# Mutating a minibinder against ferric uptake regulation protein

The target was ferric uptake regulation protein from unclassified Hyphomicrobiales.

Target sequence: MTPEKRSSALKKKAAASLLGRAERLCRDNNLRFTPMRRRVLQELATSAEPLTAYDLADRVRDEKRVAPVTVYRALEFLLEAKLIHRIVIRNAYTPCDHAPHHDHTPVFLVCTQCGTVDEIPSENFEHDLSETIAEVGFQPKSRVFEIEGECAKCHAAR

Starting binder: SDFLDALPEDERRFLRNRFPDAFFEARRERGLSAFDEGGDPENEKEDARFDRYFRAFSERELAAFRRQ

The two are predicted to dock like this:
Amino acid sequence: MTPEKRSSALKKKAAASLLGRAERLCRDNNLRFTPMRRRVLQELATSAEPLTAYDLADRVRDEKRVAPVTVYRALEFLLEAKLIHRIVIRNAYTPCDHAPHHDHTPVFLVCTQCGTVDEIPSENFEHDLSETIAEVGFQPKSRVFEIEGECAKCHAAR
Amino acid sequence: SDFLDALPEDERRFLRNRFPDAFFEARRERGLSAFDEGGDPENEKEDARFDRYFRAFSERELAAFRRQ
């Protein structure tokens, strides 16, 4: 099994876990997990990169035309249900991990020169961040960091 | 959709980046819940309203974008 095939299998497993959480949340709150809400979450969960609403509309169109507002309603639901995060700098969406943020805090580095988006590990600073937040008594529900700057490639080209 | 397809790519991208937030805000201003799906006839009326809203919104935003 190649590294790409192992990664794809892990993506499918993580996607199934997220979809299962969405189904339980909907059942427990008497909400409908409509086919479109499921499809949009599935596309986000199985994608290697964050997707824009345009990317999602294109992916769910298949052989049928889907009105963009149908995708927007699904995104609105998924955002409110905290199943996905919006990456504001890129106008894109990414799935929220299973337990809210007990695993890690996503940190995205966005190069303002070339537009490259990279994610970096956050495990070393999450403890300090949690302690600082606790010192002021704030109760976080979610954490996502977007950091604008210049990537190493663009910086070296100066 | 025919409206968007006829636009230059930079204008189409500009509008697409703004549509989701405009949609969310318009629904919030009308008191619509993110969790409320409504019935089938109500969804069709809602879609028609937002199609007209998005067209007017797009014309305003494009006018500003083109003046730049």

Every structure and binding outcome described here was predicted by computation rather than measured.

## 1. F24Y and A34E

In the starting binder, F24 lay against target Y72, L75, E76 and L79, while loop residue A34 touched target E76 and E80. With both mutated, predicted affinity decreased sharply, and no reliable binding mode emerged. A glutamate at 34 was probably repelled by the nearby target acids, and the tyrosine hydroxyl may have been costly to bury beside leucines.

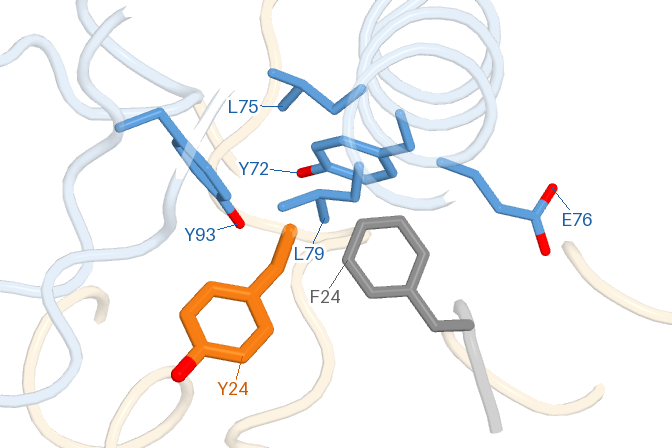
F24Y overlaid on the earlier pose near target Y72, L75, E76 and L79, with the old side chain gray, the new one orange and target residues blue. The close-ups each come from a single predicted structure, whose polar contacts are dashed; the text counts only contacts that most of the models share.

## 2. F23Y, F35L and E42D

Binder F23 contacted target V69, Y72 and R73, and binder F35 covered target L31, F77, E80 and A81. E42, in the binder's loop, had no lasting partner. This mutant was predicted to bind far worse and could not be placed with confidence. Adding a hydroxyl at one hydrophobic contact while shrinking another may have been too much, but neither change was tested alone.

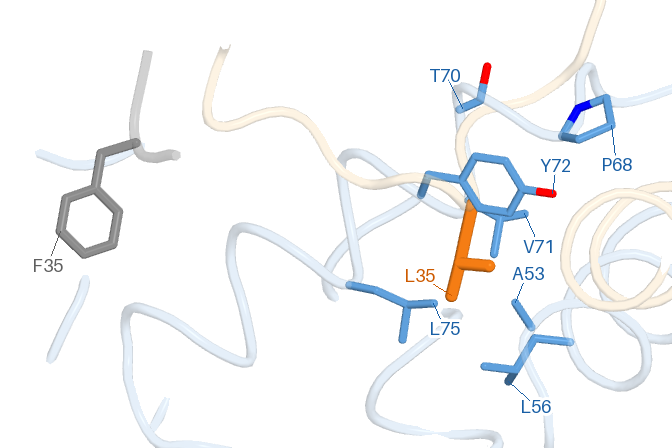
F35L overlaid on the earlier pose, with target residues including A53, P68, Y72 and L75.

## 3. R27K and D47E

Both binder residues formed salt bridges, R27 with target E76 and D47 with target R73, and D47 also touched target V69. Computed binding went down steeply, leaving no trustworthy pose. The charges were preserved, so geometry is the likelier explanation: lysine lacks arginine's broad, flat hydrogen-bonding group, and glutamate reaches farther than aspartate.

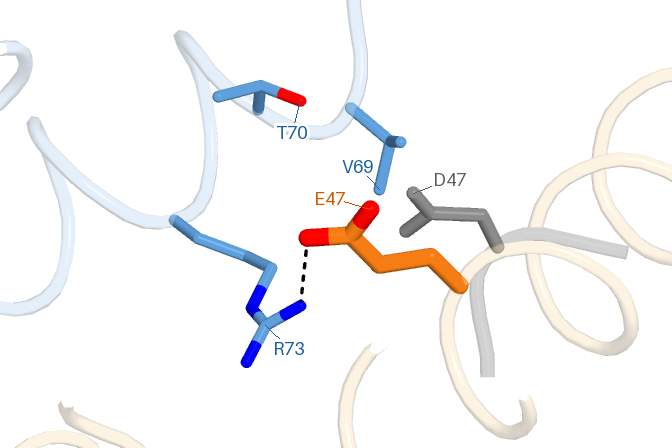
D47E beside target V69, T70 and R73.

## 4. N17H, R27E and D47N

Binder N17 rested against target N91, while binder R27 and D47 paired with target E76 and R73. The combination was predicted to impair binding severely, and its contacts could not be established. R27E presumably set one acid against another, while D47N removed the charge that complemented the target's arginine.

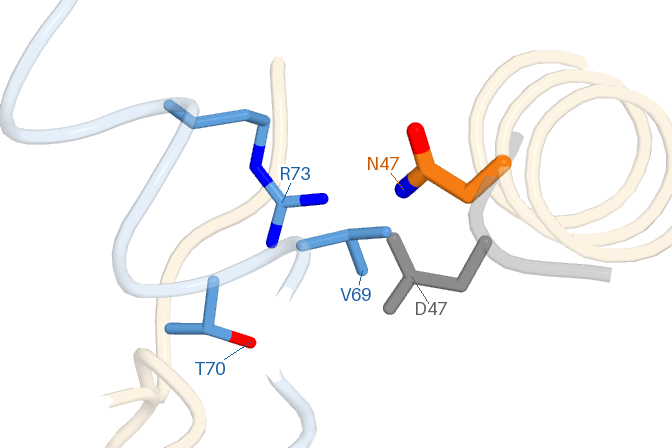
D47N superimposed on the earlier pose, near target V69, T70 and R73.

## 5. A34N and E37Q

In the binder's loop, A34 sat against target E76 and E80, and E37 made a salt bridge with target R32. The modelled interface deteriorated badly, with no dependable arrangement of the chains. Asparagine may have been too bulky for the alanine's place, and glutamine could not keep the ion pair. The starting sequence remained the working design.

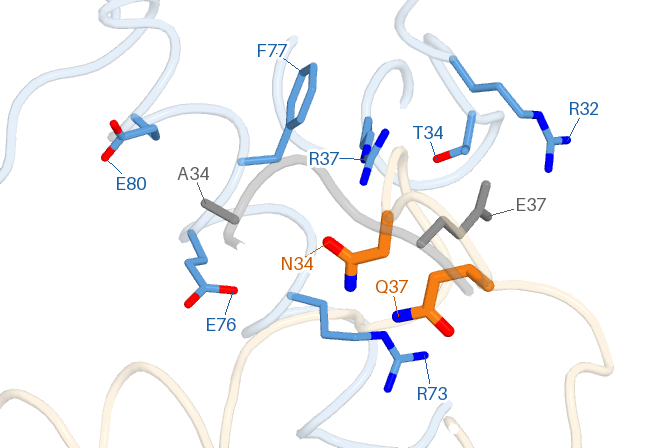
A34N and E37Q overlaid on the earlier pose, with target residues including R32, E76 and E80.

## 6. R16F and F35L

R16, on the binder's second helix, leaned on target Y54 and hydrogen-bonded to it. Binder F35 occupied the target patch of L31, F77, E80 and A81. Predicted affinity increased, and this mutant became the working design.

The new F16 nestled among target A53, Y54, A57, P68 and Y72, with a backbone hydrogen bond to Y72, while L35 kept the old ring's partners. Binder D5 gained a salt bridge to target R65, and binder E9 and R12 engaged target Y54. Losses included the bridge from binder E37 to target R32. The broader contacts suggest that phenylalanine suited this largely nonpolar surface, although R16F was not isolated. Leucine at 35, also present in mutant 2, was evidently acceptable here.

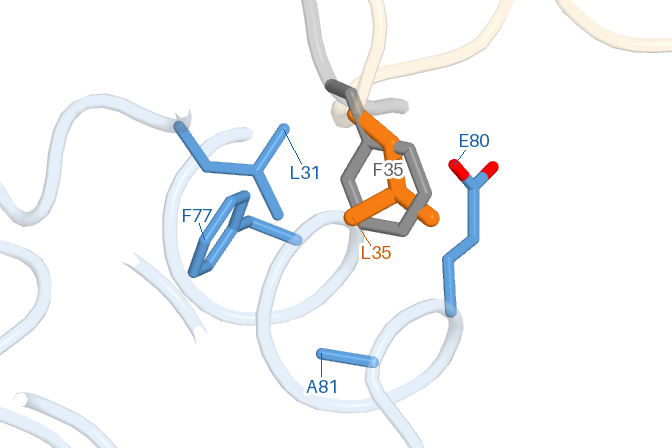
F35L with target L31, F77, E80 and A81.

## 7. F24I and R27M

In the working design, F24 touched target L75, E76 and L79, and R27 still paired with target E76. The mutant was predicted to bind much worse, and no credible complex was obtained. Methionine cannot form a salt bridge, and losing that link while shrinking a neighbouring side chain may have loosened this end of the helix.

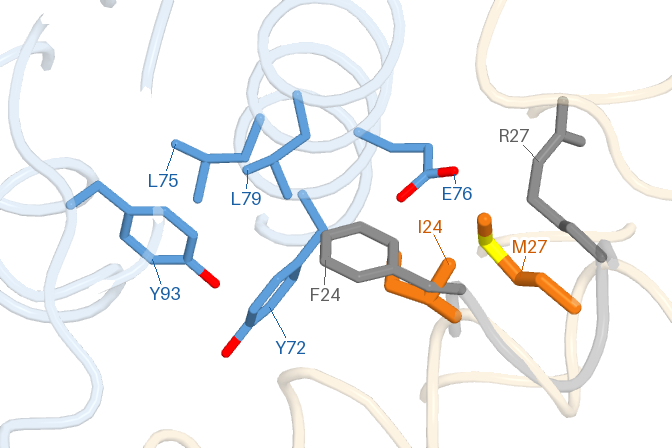
F24I and R27M near target Y72, L75, E76 and L79.

## 8. D21A, F24I and R27M

This mutant combined the previous pair, which faced the target helix around E76, with removal of binder D21, the salt-bridge partner of target R86. Computed binding fell a long way.

Binder A21 only grazed target R86, I24 retained just target E76, and M27 found no steady partner. More distant contacts also disappeared, including binder E9 with target Y54. Removing these ion pairs without adding packing plausibly left the helix poorly anchored.

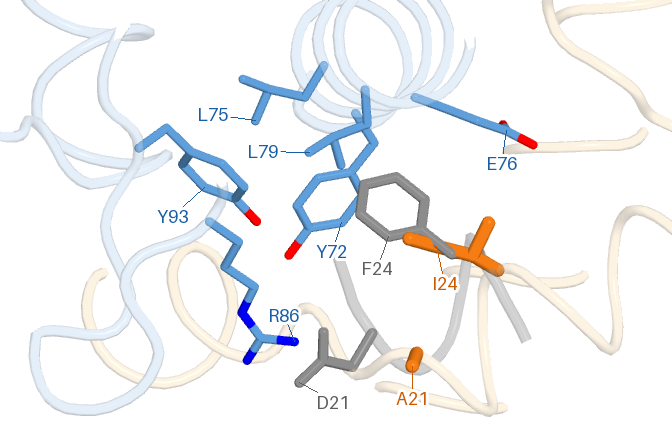
F24I and D21A with target residues including L75, E76, L79 and R86.

## 9. A6G, D40P and D51E

None of these binder residues, in the first helix, loop and third helix respectively, touched the target consistently. Predicted affinity was essentially unchanged, and the mutations were not kept. The replacements also stayed off the interface, which probably explains the indifference, although binder E37 picked up a salt bridge to target R37.

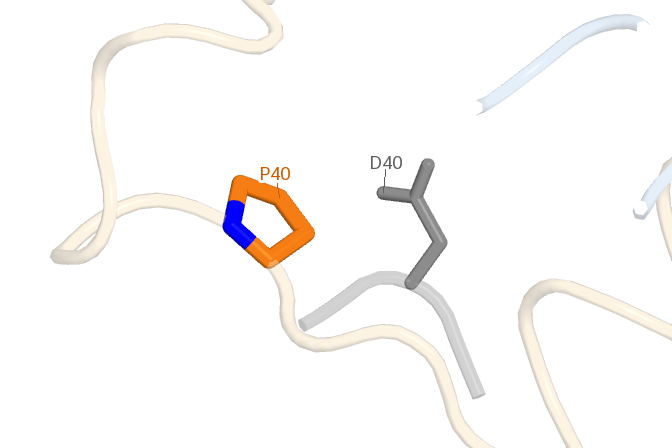
D40P with the old binder overlaid on the new pose and no target residue near enough to draw.

## 10. P20I, D21A and F24I

Along the binder's second helix, P20 touched target Y72, D21 paired with target R86, and F24 met target L75, E76 and L79. The modelled interface improved, and all three mutations were carried forward.

I20 reached target A53, P68 and Y72, I24 contacted target Y72, L75, E76 and L79, and A21 made only glancing contacts. Binder G38 and G39 gained backbone hydrogen bonds to target R32 and R37. Target Y72 gained contact with binder R27 but lost it with binder F16 and F19.

Mutant 8 had also contained D21A and F24I, so the difference lay in adding P20I, keeping R27, or both. Isoleucine offers more nonpolar surface than proline and restores a backbone NH, which may have helped seat the helix.

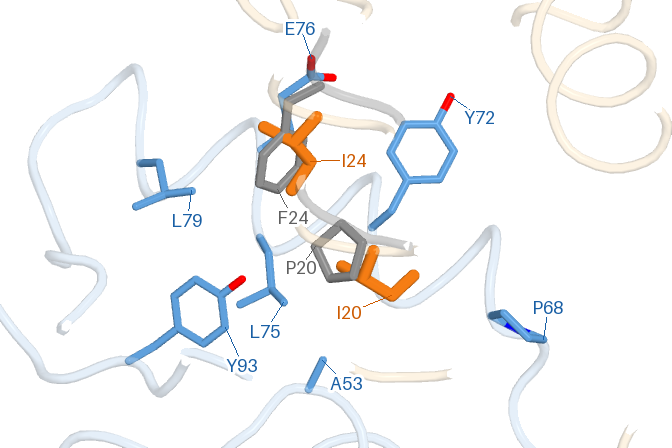
F24I and P20I with target residues including A53, P68, Y72 and L75.

## 11. S1N, I24M and L32M

Binder I24 sat against target Y72, L75, E76 and L79, whereas binder L32 merely brushed target E80 and S1 had no regular partner. Together these mutations were predicted to impair binding greatly.

M24 held only target Y72 and L75, binder N1 and M32 made marginal contacts, and the backbone hydrogen bonds of binder G38 and G39 vanished. Flexible methionine may have braced the helix less well than branched isoleucine, though the other mutations could have contributed.

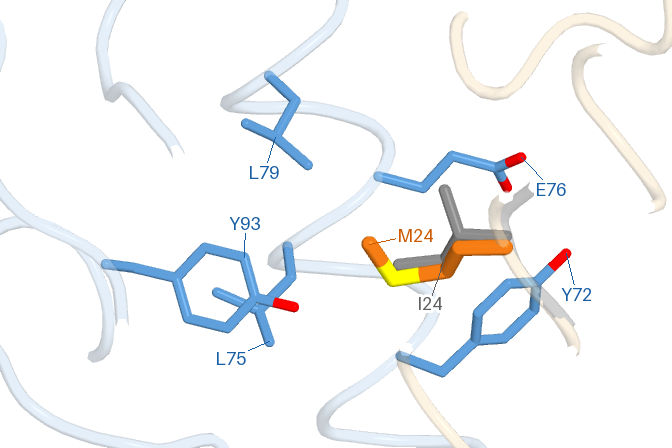
I24M beside target Y72, L75, E76, L79 and Y93.

## 12. S1G and A34I

Binder A34 touched target E76 and F77 and made a backbone hydrogen bond to target E80, while binder S1 was off the interface. Predicted affinity decreased.

G1 stayed unengaged, I34 scarcely reached target E76, and binder I24 traded target L75 and E76 for Y93. The bulkier residue at 34 probably could not fit where alanine had, shifting the neighbouring contacts.

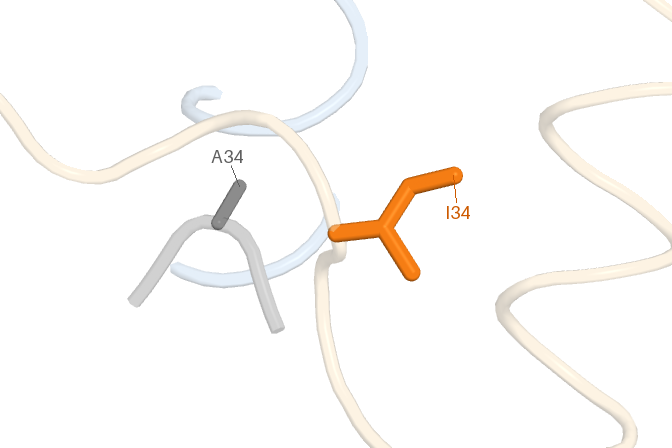
A34I with the old binder superimposed on the new pose and no target residue within drawing range.

## 13. E9G and F50E

Binder E9 touched and hydrogen-bonded to target Y54. F50, on the binder's third helix, lay over target P68, V69 and Y72. Computed binding held about level, so the working design was retained.

G9 had no stable contact, but E50 hydrogen-bonded to target Y72. Among other shifts, binder R12 lost its hydrogen bond to target Y54, and binder L35 gained a backbone hydrogen bond to target E80. New polar contacts may have offset the losses.

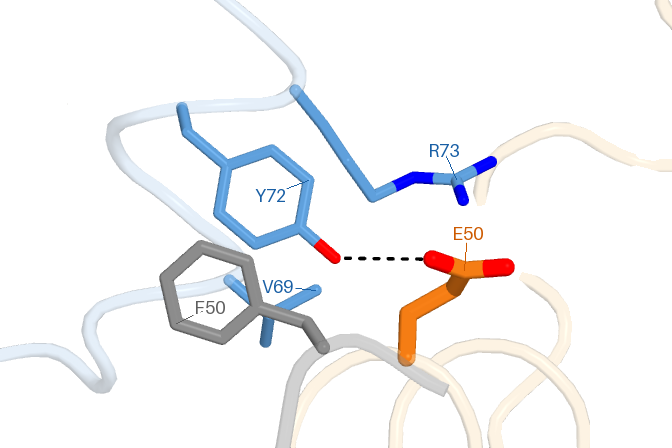
F50E near target V69, Y72 and R73, with the old binder overlaid on the new pose.

## 14. S1Y, R12L and I24N

Binder S1 had no persistent contact, R12 hydrogen-bonded to target Y54, and I24 covered target Y72, L75, E76 and L79. A large decrease in predicted affinity followed, with no convincing pose. Placing polar asparagine against the target's leucines is a likely cause, possibly compounded by losing the arginine.

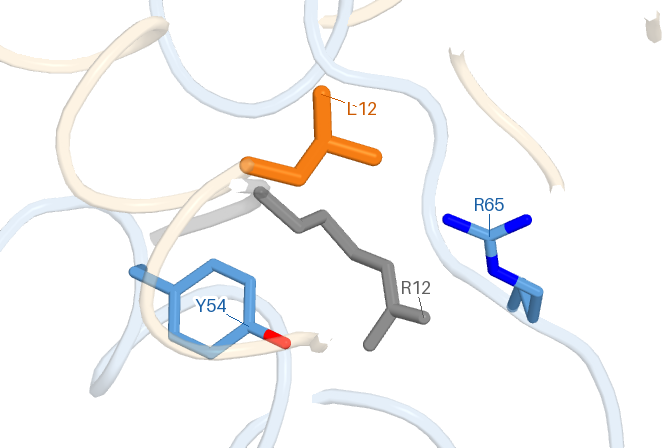
R12L overlaid on the earlier pose beside target Y54 and R65.

## 15. F19G and A56E

Neither F19, on the binder's second helix, nor A56, on its third, made sustained contact with the target in the working design. The mutant was predicted to bind better and became the new working design.

G19 and E56 likewise stayed clear of the target. Binder F54 gained contact with target P68, while binder I20 lost target A53. These small shifts do not explain the improvement.

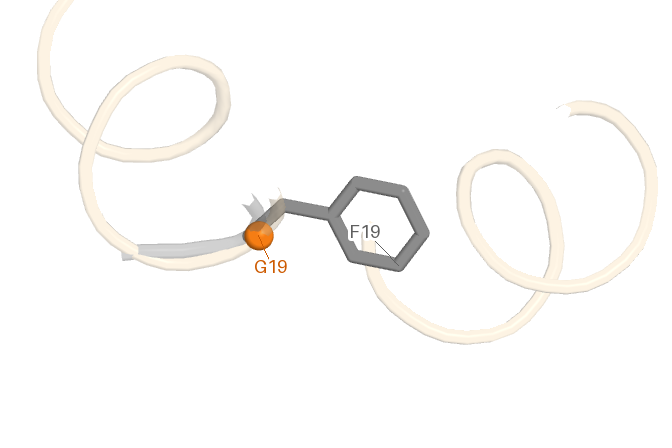
F19G, with no target residue close enough to show.

## 16. N17A and R27K

Binder N17 hydrogen-bonded to the backbone of target A53 and Y54 and had a backbone hydrogen bond with target N91. Binder R27 lay along target Y72 and paired with target E76. The modelled interface deteriorated markedly.

A17 only skimmed target N91, while K27 kept the salt bridge but lost target Y72. Charge pairing alone was apparently insufficient: the asparagine's hydrogen bonds, the arginine's packing, or both probably mattered.

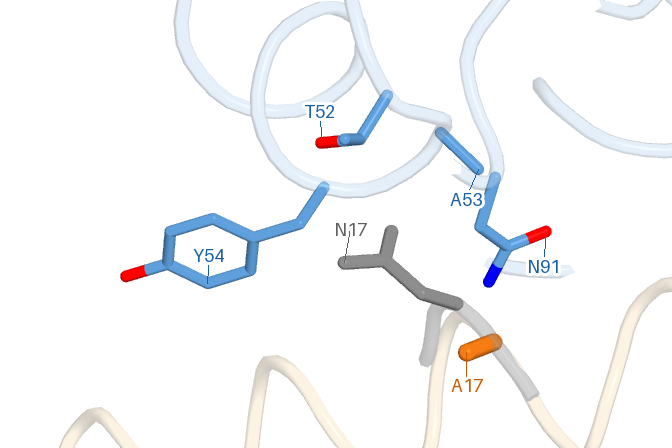
N17A with target T52, A53, Y54 and N91.

## 17. S33G and E46Q

Binder S33 hydrogen-bonded to target E80, and binder E46 had only a faint contact with target Y72. Computed binding went down substantially.

G33 hardly met target E80, and Q46 had no consistent partner. New contacts, from binder A34 to target E80 and binder E37 to target R73, did not compensate. Glycine removed the serine hydroxyl and may also have made the loop too flexible, although E46Q cannot be excluded as a cause.

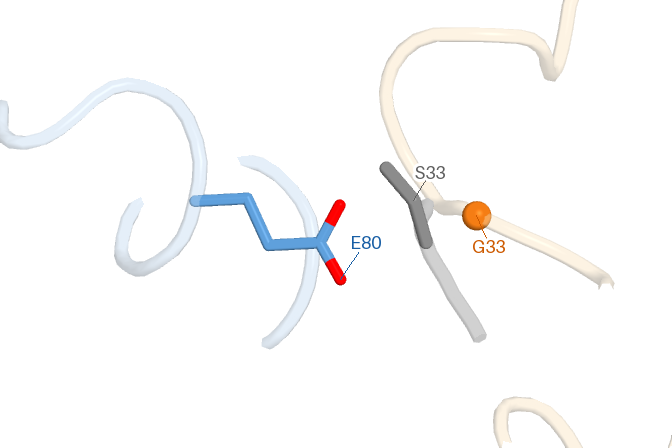
S33G beside target E80.

## What the predictions favor

The best design was mutant 15, which carried R16F, F19G, P20I, D21A, F24I, F35L and A56E. It was predicted to bind far better than the start, with a confidently modelled interface.

Final binder: SDFLDALPEDERRFLFNRGIAAFIEARRERGLSALDEGGDPENEKEDARFDRYFREFSERELAAFRRQ

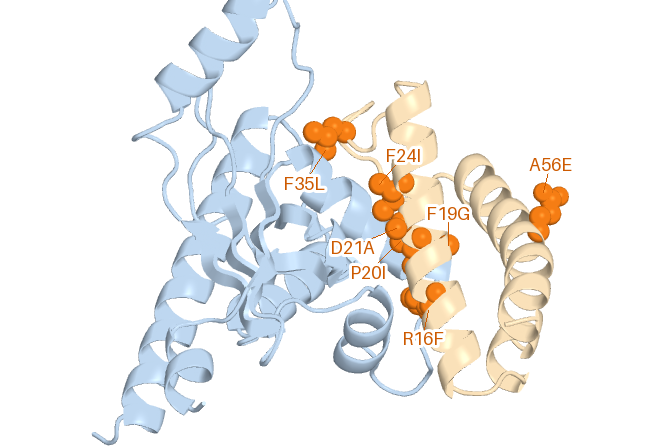
The whole final complex, with the target pale blue, the binder pale orange and side chains that differ from the start as orange spheres.

Because mutations always came in groups, preferences at single positions are inferences. The predictions favored a hydrophobic face on the binder's second helix: phenylalanine at 16 against target A53, Y54, A57 and P68, isoleucine at 20 against target P68, V71 and Y72, and isoleucine at 24 against target Y72, L75 and L79. Binder F23, F50 and F54 extended this face, and leucine at 35 sufficed for target L31 and F77.

Around that core, the favored binder kept specific polar partners: N17 for the target backbone at A53 and Y54, R27 for target E76 and Y72, S33 for target E80, and D47 for target R73. A small alanine at 34 appeared to let the loop lie close.

The changes to avoid, judging by the mutants predicted to bind worse, were larger residues at 34, tyrosine, methionine or asparagine at 24, and replacement of those polar partners, even by residues of the same charge.